Client: Which surface of the target does this minibinder cover? The target is an SDR family oxidoreductase from Actinomycetes.

Target sequence: MTLSEQLPSDARIAVVTGASSGIGEATARQLATQGYHVVIGARRVDRLEKLASEIGGTALQLDVTDEDSVAAFTAVIPRASVLINNAGGAKGLAPVIDADLDDWRWMWETNVLGTLRVTKALLPKLIESGDALVVTITSVAAFEAYD

Starting binder: DYDDDARIIRRGTPVVVIDDDGDVVAATITVYRDDDGRVRARAPDGRVYDARVTDNGVIIITIVIN

Predicted structure:
């Protein structure tokens, strides 16, 4: 069930959320060149399968707004020394007068709480590694009202 | 002043950043302590990001992109 049965006991594991394109994909590839086994997560796992195959990593479904999804995702990961929080985005960038509050709730749930959920769930494993790094990639556009 | 090895906390941090032109570039970020005692992360292109080290030794870097 866990990756520990598939990997050497001393294999270093890096976790990247939002790895289906852009910064997340590029970061996952870079971590793999540094010798990490990379676990990549996104809502659409089919977009990750090619990447995982190319880098020798593991693709898992992850919805950072869903606590049960985060729990299932982290339960498979026996240890971690790197976490890249890249899941998120901007939605509803209309002028304030036309803003949809559901879009703003989604941004809060994904960009702020989603990052916290994943980090909190992996934190014991990150601490245990003795050498942990957490990188959070965020955009000011996700929290600004536009005219 | 102390951009040399004496203040470095971690080298070879493999991250990817957005450059000034909006292009995704691979970077190796150096985590260090500046003259004011603050923890920073510097990319090879000279960009500096906020960082901190928790009581349990976890390094946290925040990269803000536009």
């Amino acid at each position: 069930m866990t990756l520990s049965e598939q990997l050497p006991s001393d294999a270093r594991i890096a976790v990247v959320t939002g790895a289906s394109s852009g910064i997340g994909e590029a970061t996952a590839r870079q971590l793999a060149t540094q010798g990490y086994h990379v676990v990549i997560g996104a809502r659409r796992v089919d977009r990750l399968e090619k990447l995982a195959s190319e880098i020798g990593g593991t693709a898992l479904q992850l919805d950072v707004t869903d606590e049960d999804s985060v729990a299932a995702f982290t339960a498979v990961i026996p240890r971690a020394s790197v976490l890249i929080n890249n899941a998120g985005g901007a939605k509803g960038l209309a002028p304030v007068i036309d803003a949809d509050l559901d879009d703003w709730r989604w941004m809060w749930e994904t960009n702020v709480l989603g990052t916290l959920r994943v980090t909190k769930a992996l934190l014991p494993k990150l601490i245990e590694s003795g050498d942990a790094l957490v990188v959070t990639i965020t955009s000011v556009a996700a929290f600004e009202a536009y005219d | 002043d102390y951009d040399d090895d004496a203040r470095i906390i971690r080298r070879g941090t493999p991250v990817v950043v957005i450059d000034d032109d909006g292009d995704v570039v691979a970077a190796t970020i150096t985590v260090y302590r500046d003259d004011d005692g603050r923890v920073r992360a510097r990319a090879p292109d000279g960009r500096v990001y906020d960082a901190r080290v928790t009581d349990n030794g976890v390094i946290i870097i925040t990269i803000v992109i536009n």

Consultant: It covers a largely hydrophobic strand, target L133 to S139, and neighbouring helices bearing I23, Q30, Q34 and I127. The binder's fifth strand pairs with that strand, while its first and second meet the helix running from target I23 to Q34. All structures and outcomes here, whether gains, losses or ties, are computational predictions, not measurements. Each step is compared with the template, the best design so far.

Client: What happens with V16A, I59L and I61W?

Consultant: The design ranks far lower, with no reliable pose. In the template, binder V16 touches target T27 and Q30, while I59 and I61 pair with the target strand and rest on its L133. Tryptophan may crowd that seam, but the swaps cannot be separated.

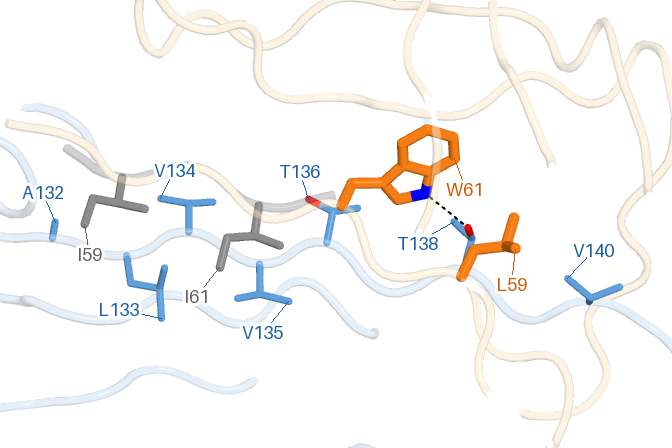
I61W and I59L beside target A132 to T136, with old side chains gray, new ones orange and target residues blue. Each close-up shows one of several predicted models, with close polar atoms joined by dashes; the text follows the consensus of the predictions, so the two can differ.

Client: And V16F, N56Q and I63Q?

Consultant: They are predicted to weaken binding. Binder F16 gives up target Q30 and reaches I84, V135 and I137. Both glutamines retain the old contacts, but binder Q63 puts a polar amide against target V135, a plausible cost.

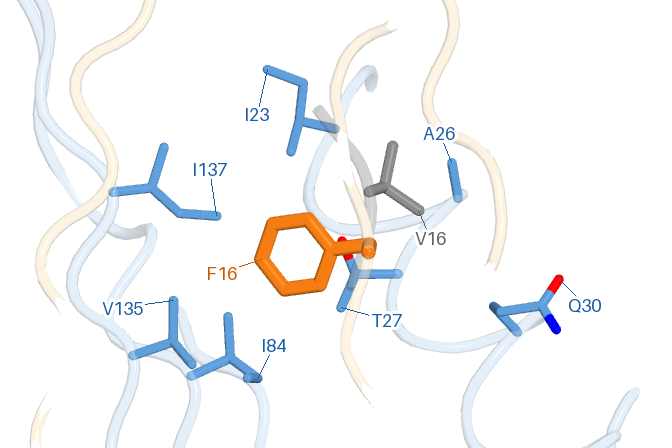
V16F among target T27, I84, V135 and I137.

Client: What about T13S, A26L and I59V?

Consultant: The ranking holds about level, so the template stays. Binder S13 lets go of target L133, while L26, on the second strand, reaches Q30 and Q34. Binder V59 preserves both the backbone pairing and the contact with target L133, suggesting a smaller branched residue suffices.

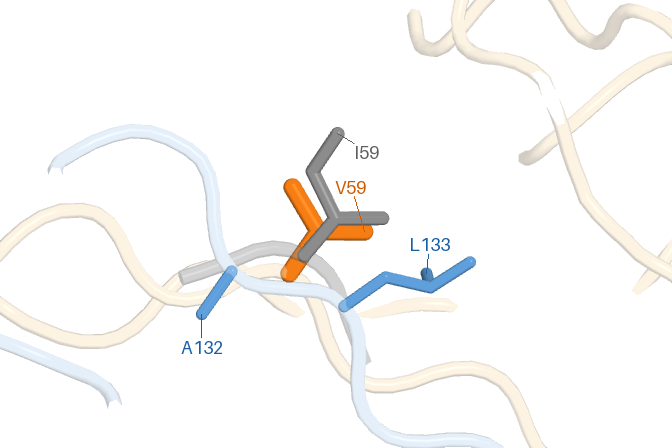
I59V beside target A132 and L133.

Client: How do I63T, V64I and I65V fare?

Consultant: This variant scores below the template. Binder T63 stays paired but trades target V135 for I137, and I64 adds V140. Binder V65 loses target S139 and the backbone bond to V140. Weaker anchoring of the strand's end may be responsible.

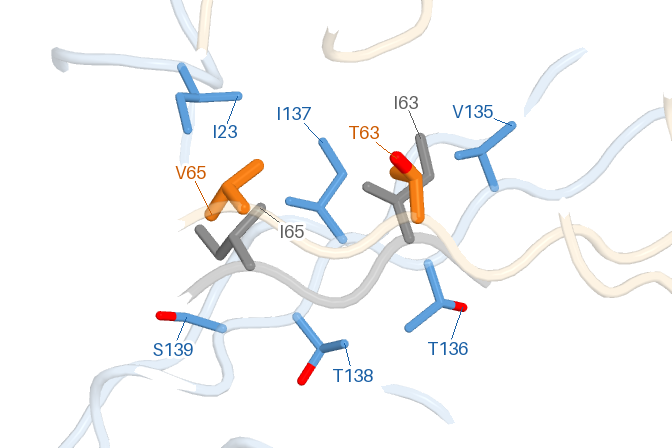
I65V and I63T near target I23 and V135 to S139.

Client: Suppose the swaps are N56V, I60V and V64I?

Consultant: The modelled interface deteriorates sharply, leaving no trustworthy pose. Originally binder N56 meets target I127, I60 grazes V134, and V64 lies on T138. Those modest contacts don't explain the drop, though valine might suit the loop at 56 poorly.

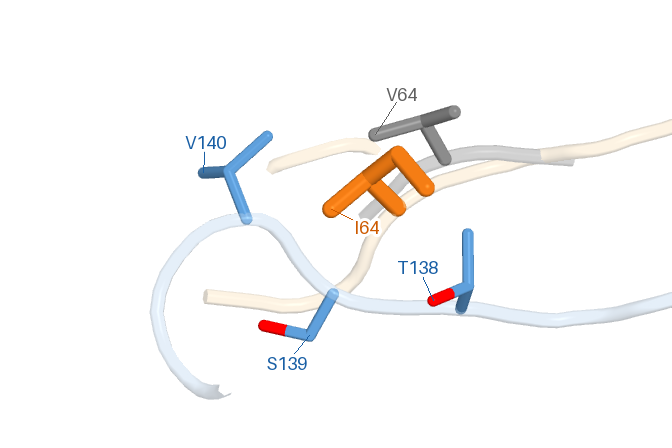
V64I, laid onto the earlier pose, beside target T138, S139 and V140.

Client: What do V24W, I63Y and I65L do?

Consultant: Predicted binding weakens greatly, and the binder's placement is uncertain. Binder V24 and I65 normally share target I23, with I63 on V135. Bulky aromatic rings and a differently branched strand end could overfill that patch.

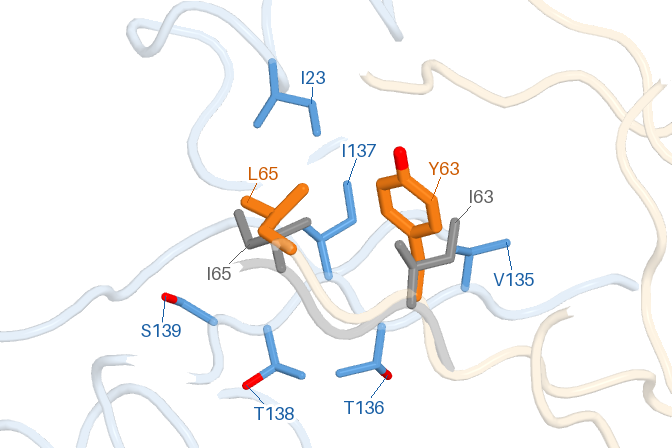
I65L and I63Y near target I23 and V135 to S139.

Client: And R10Y, V15T and I63T?

Consultant: That combination ranks lower and lacks a dependable pose. In the template, binder loop residue R10 hydrogen-bonds to the backbone of target D131, and both V15 and I63 touch V135. The threonines make that hydrophobic contact more polar, which may matter.

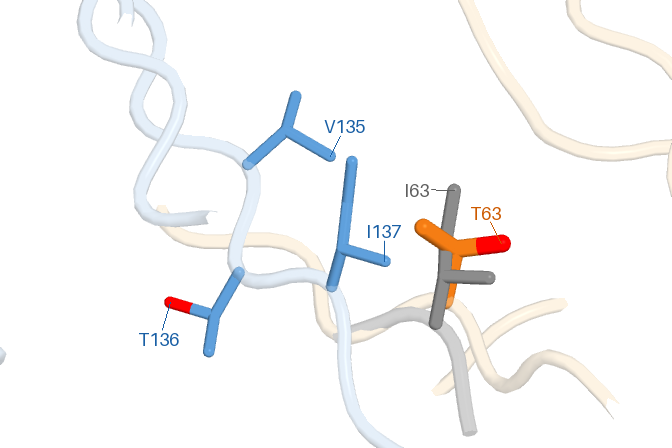
I63T beside target V135, T136 and I137.

Client: What if R10Y comes with V16F and I63V?

Consultant: Predicted binding is essentially unchanged, and the template stands. Binder Y10 has no lasting contact, F16 keeps only target T27, and V63 stays paired while leaving V135. The arginine's bond thus looks dispensable here, and F16 seems tolerable.

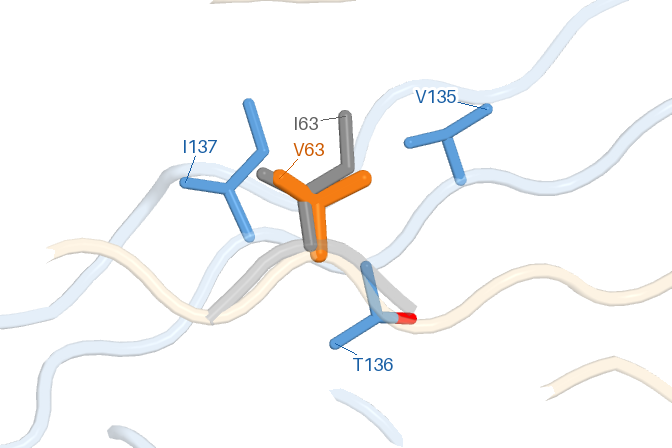
I63V beside target V135, T136 and I137.

Client: How about P14V, V16L and N56M?

Consultant: They score level with the template and aren't kept. Binder V14 exchanges target L31 for Q30 while retaining Q34, L16 adds target A26, and M56 still meets I127. These positions apparently accept several nonpolar shapes.

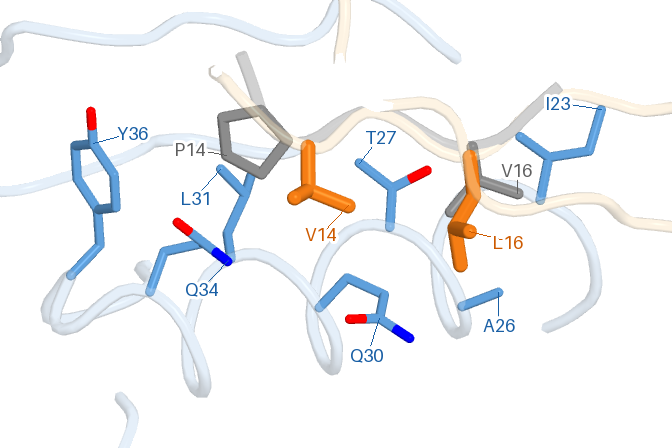
V16L and P14V along target A26, T27, Q30, L31 and Q34.

Client: What comes of R10K, I61Y and I63A?

Consultant: The design scores far below the template, without a credible pose. Besides altering the residue that bonds to target D131, it puts a ring where binder I61 meets target L133 and trims the side chain covering V135. Crowding beside a gap could unsettle the paired strands.

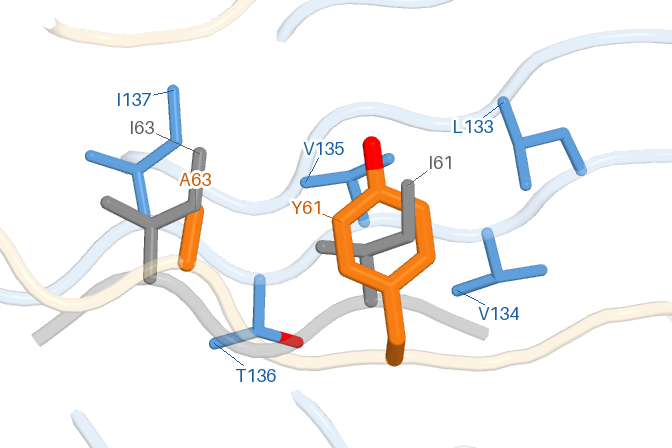
I61Y and I63A along target L133 to I137.

Client: And V16A, I18N and V58F?

Consultant: The modelled interface deteriorates. Binder F58 adds target L123 to its contacts with I127 and A132, and A16 leaves Q30 but touches I23 and A26 and bonds to T27 through its backbone. However, binder N18 only brushes target I23, where isoleucine sat against it. Losing that hydrophobic cover may outweigh the additions.

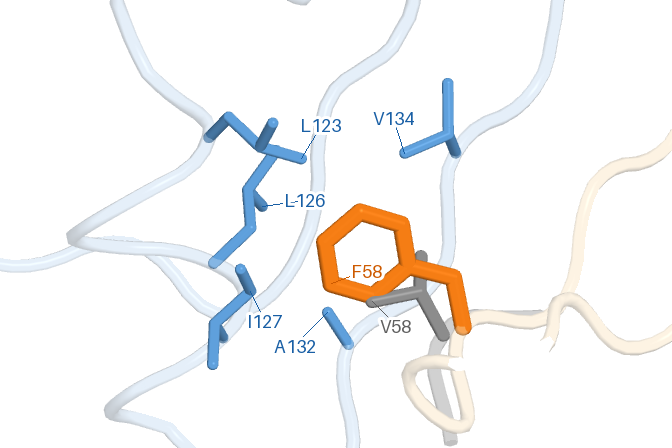
V58F among target L123, L126, I127 and A132.

Client: Where do A26K, I61M and I65T leave things?

Consultant: The variant ranks much lower, and no pose is convincing. Binder A26 hardly reaches target Q30 in the template, whereas I61 covers L133 and I65 meets I23 and I137. Flexible methionine and polar threonine may be poor substitutes for those strand-favoring isoleucines.

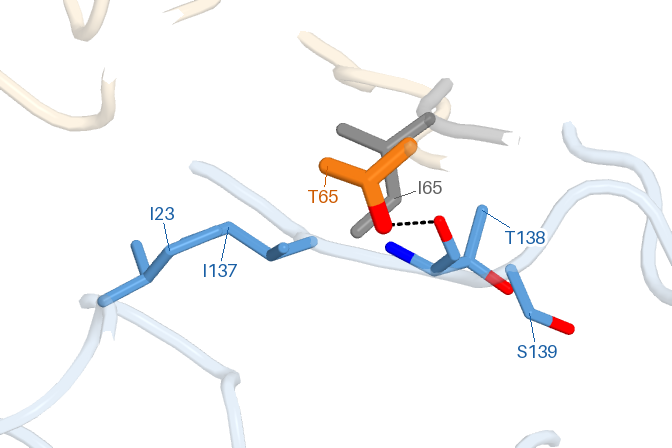
I65T near target I23, I137, T138 and S139.

Client: What about G57N, V58F and I59L?

Consultant: They are predicted to weaken binding severely, with no settled pose. This stretch opens the binder's fifth strand, lying against target I127, A132 and L133. Glycine may allow a backbone shape needed there, but that is conjecture with its neighbours also changed.

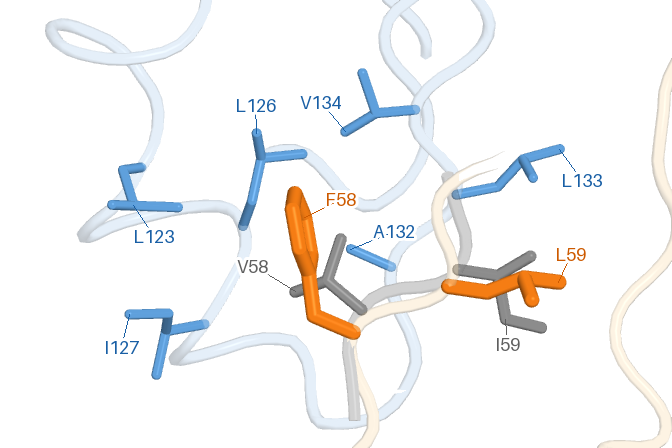
V58F and I59L near target L123, I127, A132 and L133.

Client: And R10L, V24S and I61W?

Consultant: The result scores far below the template, its pose unresolved. Leucine cannot make the arginine's bond to target D131, and serine offers little to target I23. Binder I61, over target L133, has again been replaced in a steep drop, making it a suspect, though it never changes alone.

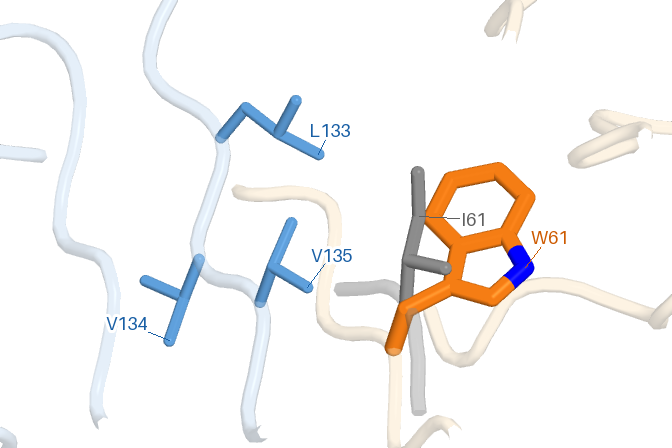
I61W beside target L133, V134 and V135.

Client: What happens with V15T, V24Q and N56G?

Consultant: The modelled interface improves, and this becomes the template. Binder T15 leaves target V135 and hydrogen-bonds to Q34 through both backbone and side chain, the latter impossible for valine. Binder Q24 and G56 only skim target I23 and I127. Meanwhile, binder V17 gains a backbone bond to target T27, and P14 moves from Q34 to L133. The first strand's new seating may explain the gain, though no swap is isolated.

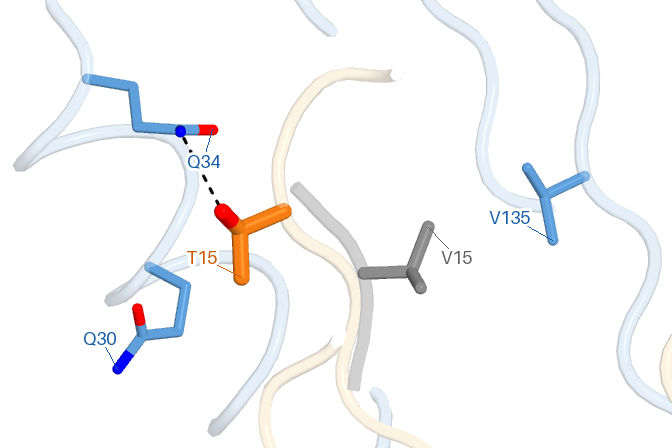
V15T near target Q30, Q34 and V135.

Client: From there, what do R10K, I59G and I65V do?

Consultant: They rank lower. Binder K10 loses the arginine's hydrogen bond and salt bridge to target D131, G59 stays paired but no longer covers L133, and V65 trades S139 for I23. The pose shifts, and binder T15 loses its backbone bond to target Q34. Glycine, a poor strand former, is a plausible culprit.

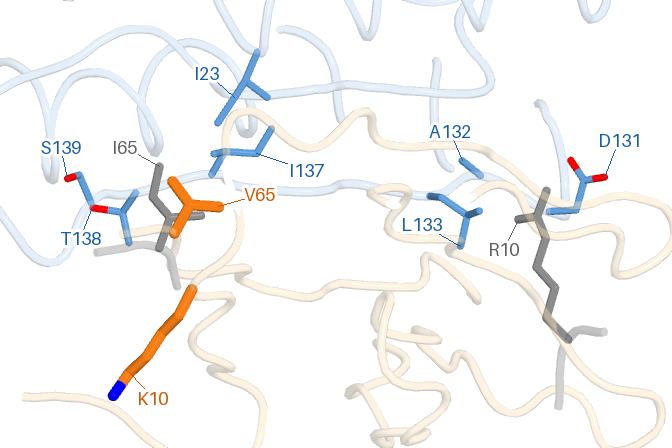
I65V and R10K with target I23, D131, I137 and S139.

Client: And D19Y, Q24E and A26F?

Consultant: Binding is predicted to weaken. Binder Y19 moves from target I23 to A26 and Q30, F26 moves from Q30 to I23, and E24 makes no persistent contact. Binder R10's salt bridge and T15's side-chain bond disappear too. The rings may displace the binder, and a charge probably suits target I23 poorly.

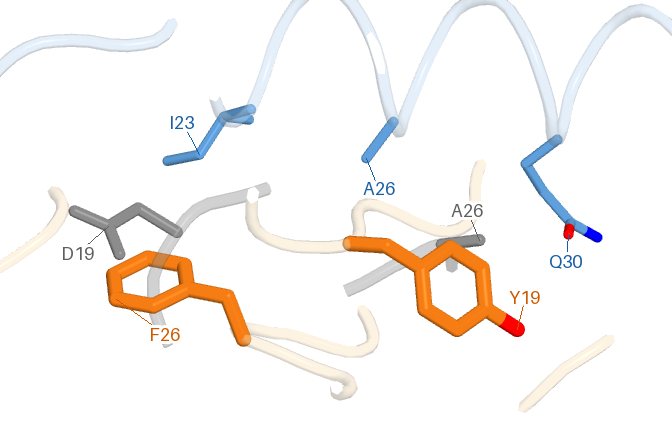
D19Y and A26F near target I23, A26 and Q30, with the old binder laid onto the new pose.

Client: How do V17T, I59L and I65A compare?

Consultant: They rank about even, so the template is retained. Binder T17 loses target A26 and T27, L59 keeps isoleucine's contacts, and A65 loses I137 and V140 but stays paired with T138. The pose shifts, bringing new bonds to target Q34 and Y36 that may compensate. Leucine at 59 alone seems unlikely to explain the earlier collapses.

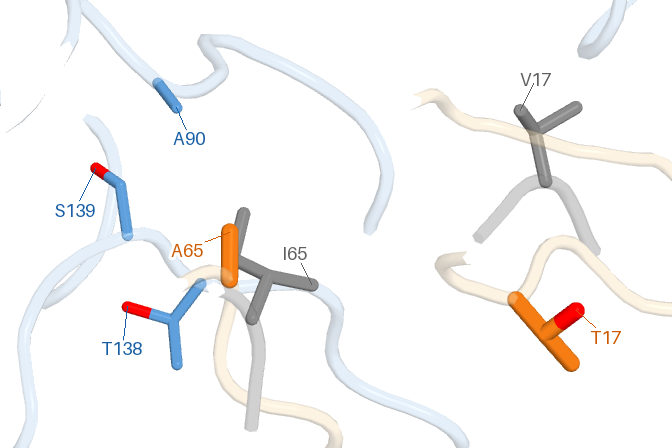
I65A and V17T with target A90, T138 and S139, the old binder laid onto the new pose.

Client: What about P14L, Q24V and I65V?

Consultant: This design scores above the template and replaces it. Binder L14 moves from target Y36 and L133 to Q34, and restored V24 settles against I23, A26 and T27, a patch that glutamine scarcely engaged. Binder V65 gains target I23 but loses hydrogen bonds to S139 and V140. Binder R10's salt bridge and T15's side-chain bond also go, so better hydrophobic packing may be the benefit. I65V appears in lower-ranked designs too, and cannot claim the credit.

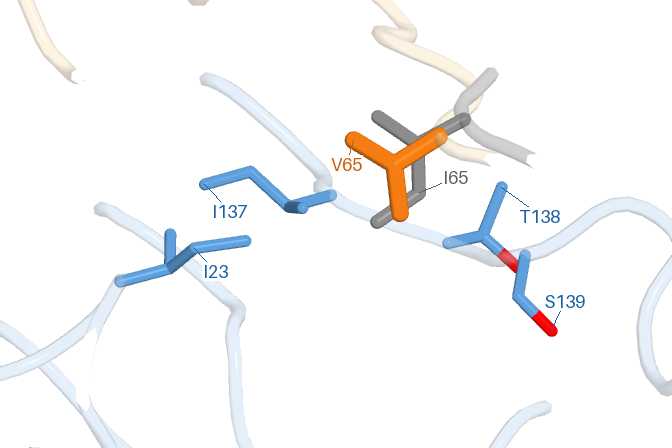
I65V near target I23, I137, T138 and S139.

Client: Which design is best overall?

Consultant: That one, carrying P14L, V15T, N56G and I65V relative to the start. It ranks far higher than the starting binder, with a confidently modelled interface.

Final sequence: DYDDDARIIRRGTLTVVIDDDGDVVAATITVYRDDDGRVRARAPDGRVYDARVTDGGVIIITIVVN

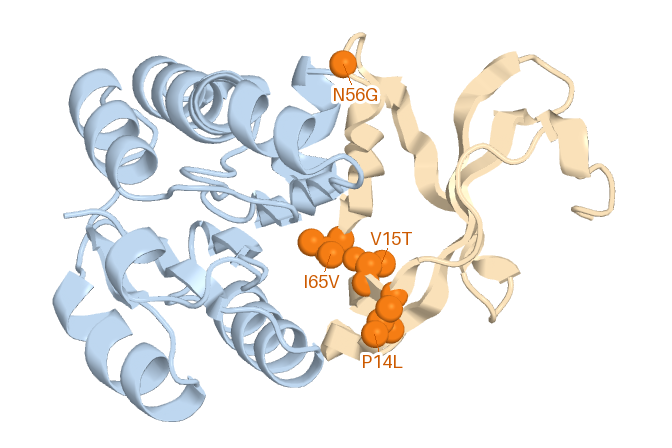
The final complex, with the target pale blue, the binder pale orange and side chains that differ from the start as orange spheres.

Client: So what does this target want from a binder?

Consultant: The predictions favor a binder strand whose backbone pairs with target V134, T136 and T138, carrying mostly branched, nonpolar side chains. That means isoleucine at binder 61 over target L133, isoleucine or valine at 63, and an aliphatic residue at 59. At 65, valine or isoleucine reaches target I137, though alanine can be tolerated.

Around that strand, they favor binder V58 against target L123, L126 and I127, with I18 and V24 covering target I23. Binder L14 and T15 meet target Q34, the threonine through its backbone. Positions 16 and 56 look more forgiving, and binder R10's salt bridge appears optional.

They disfavor aromatics at binder 61 or 63, polar residues at 18 or 63, and glycine at 59. Since the swaps always come in groups, each of these preferences is an inference.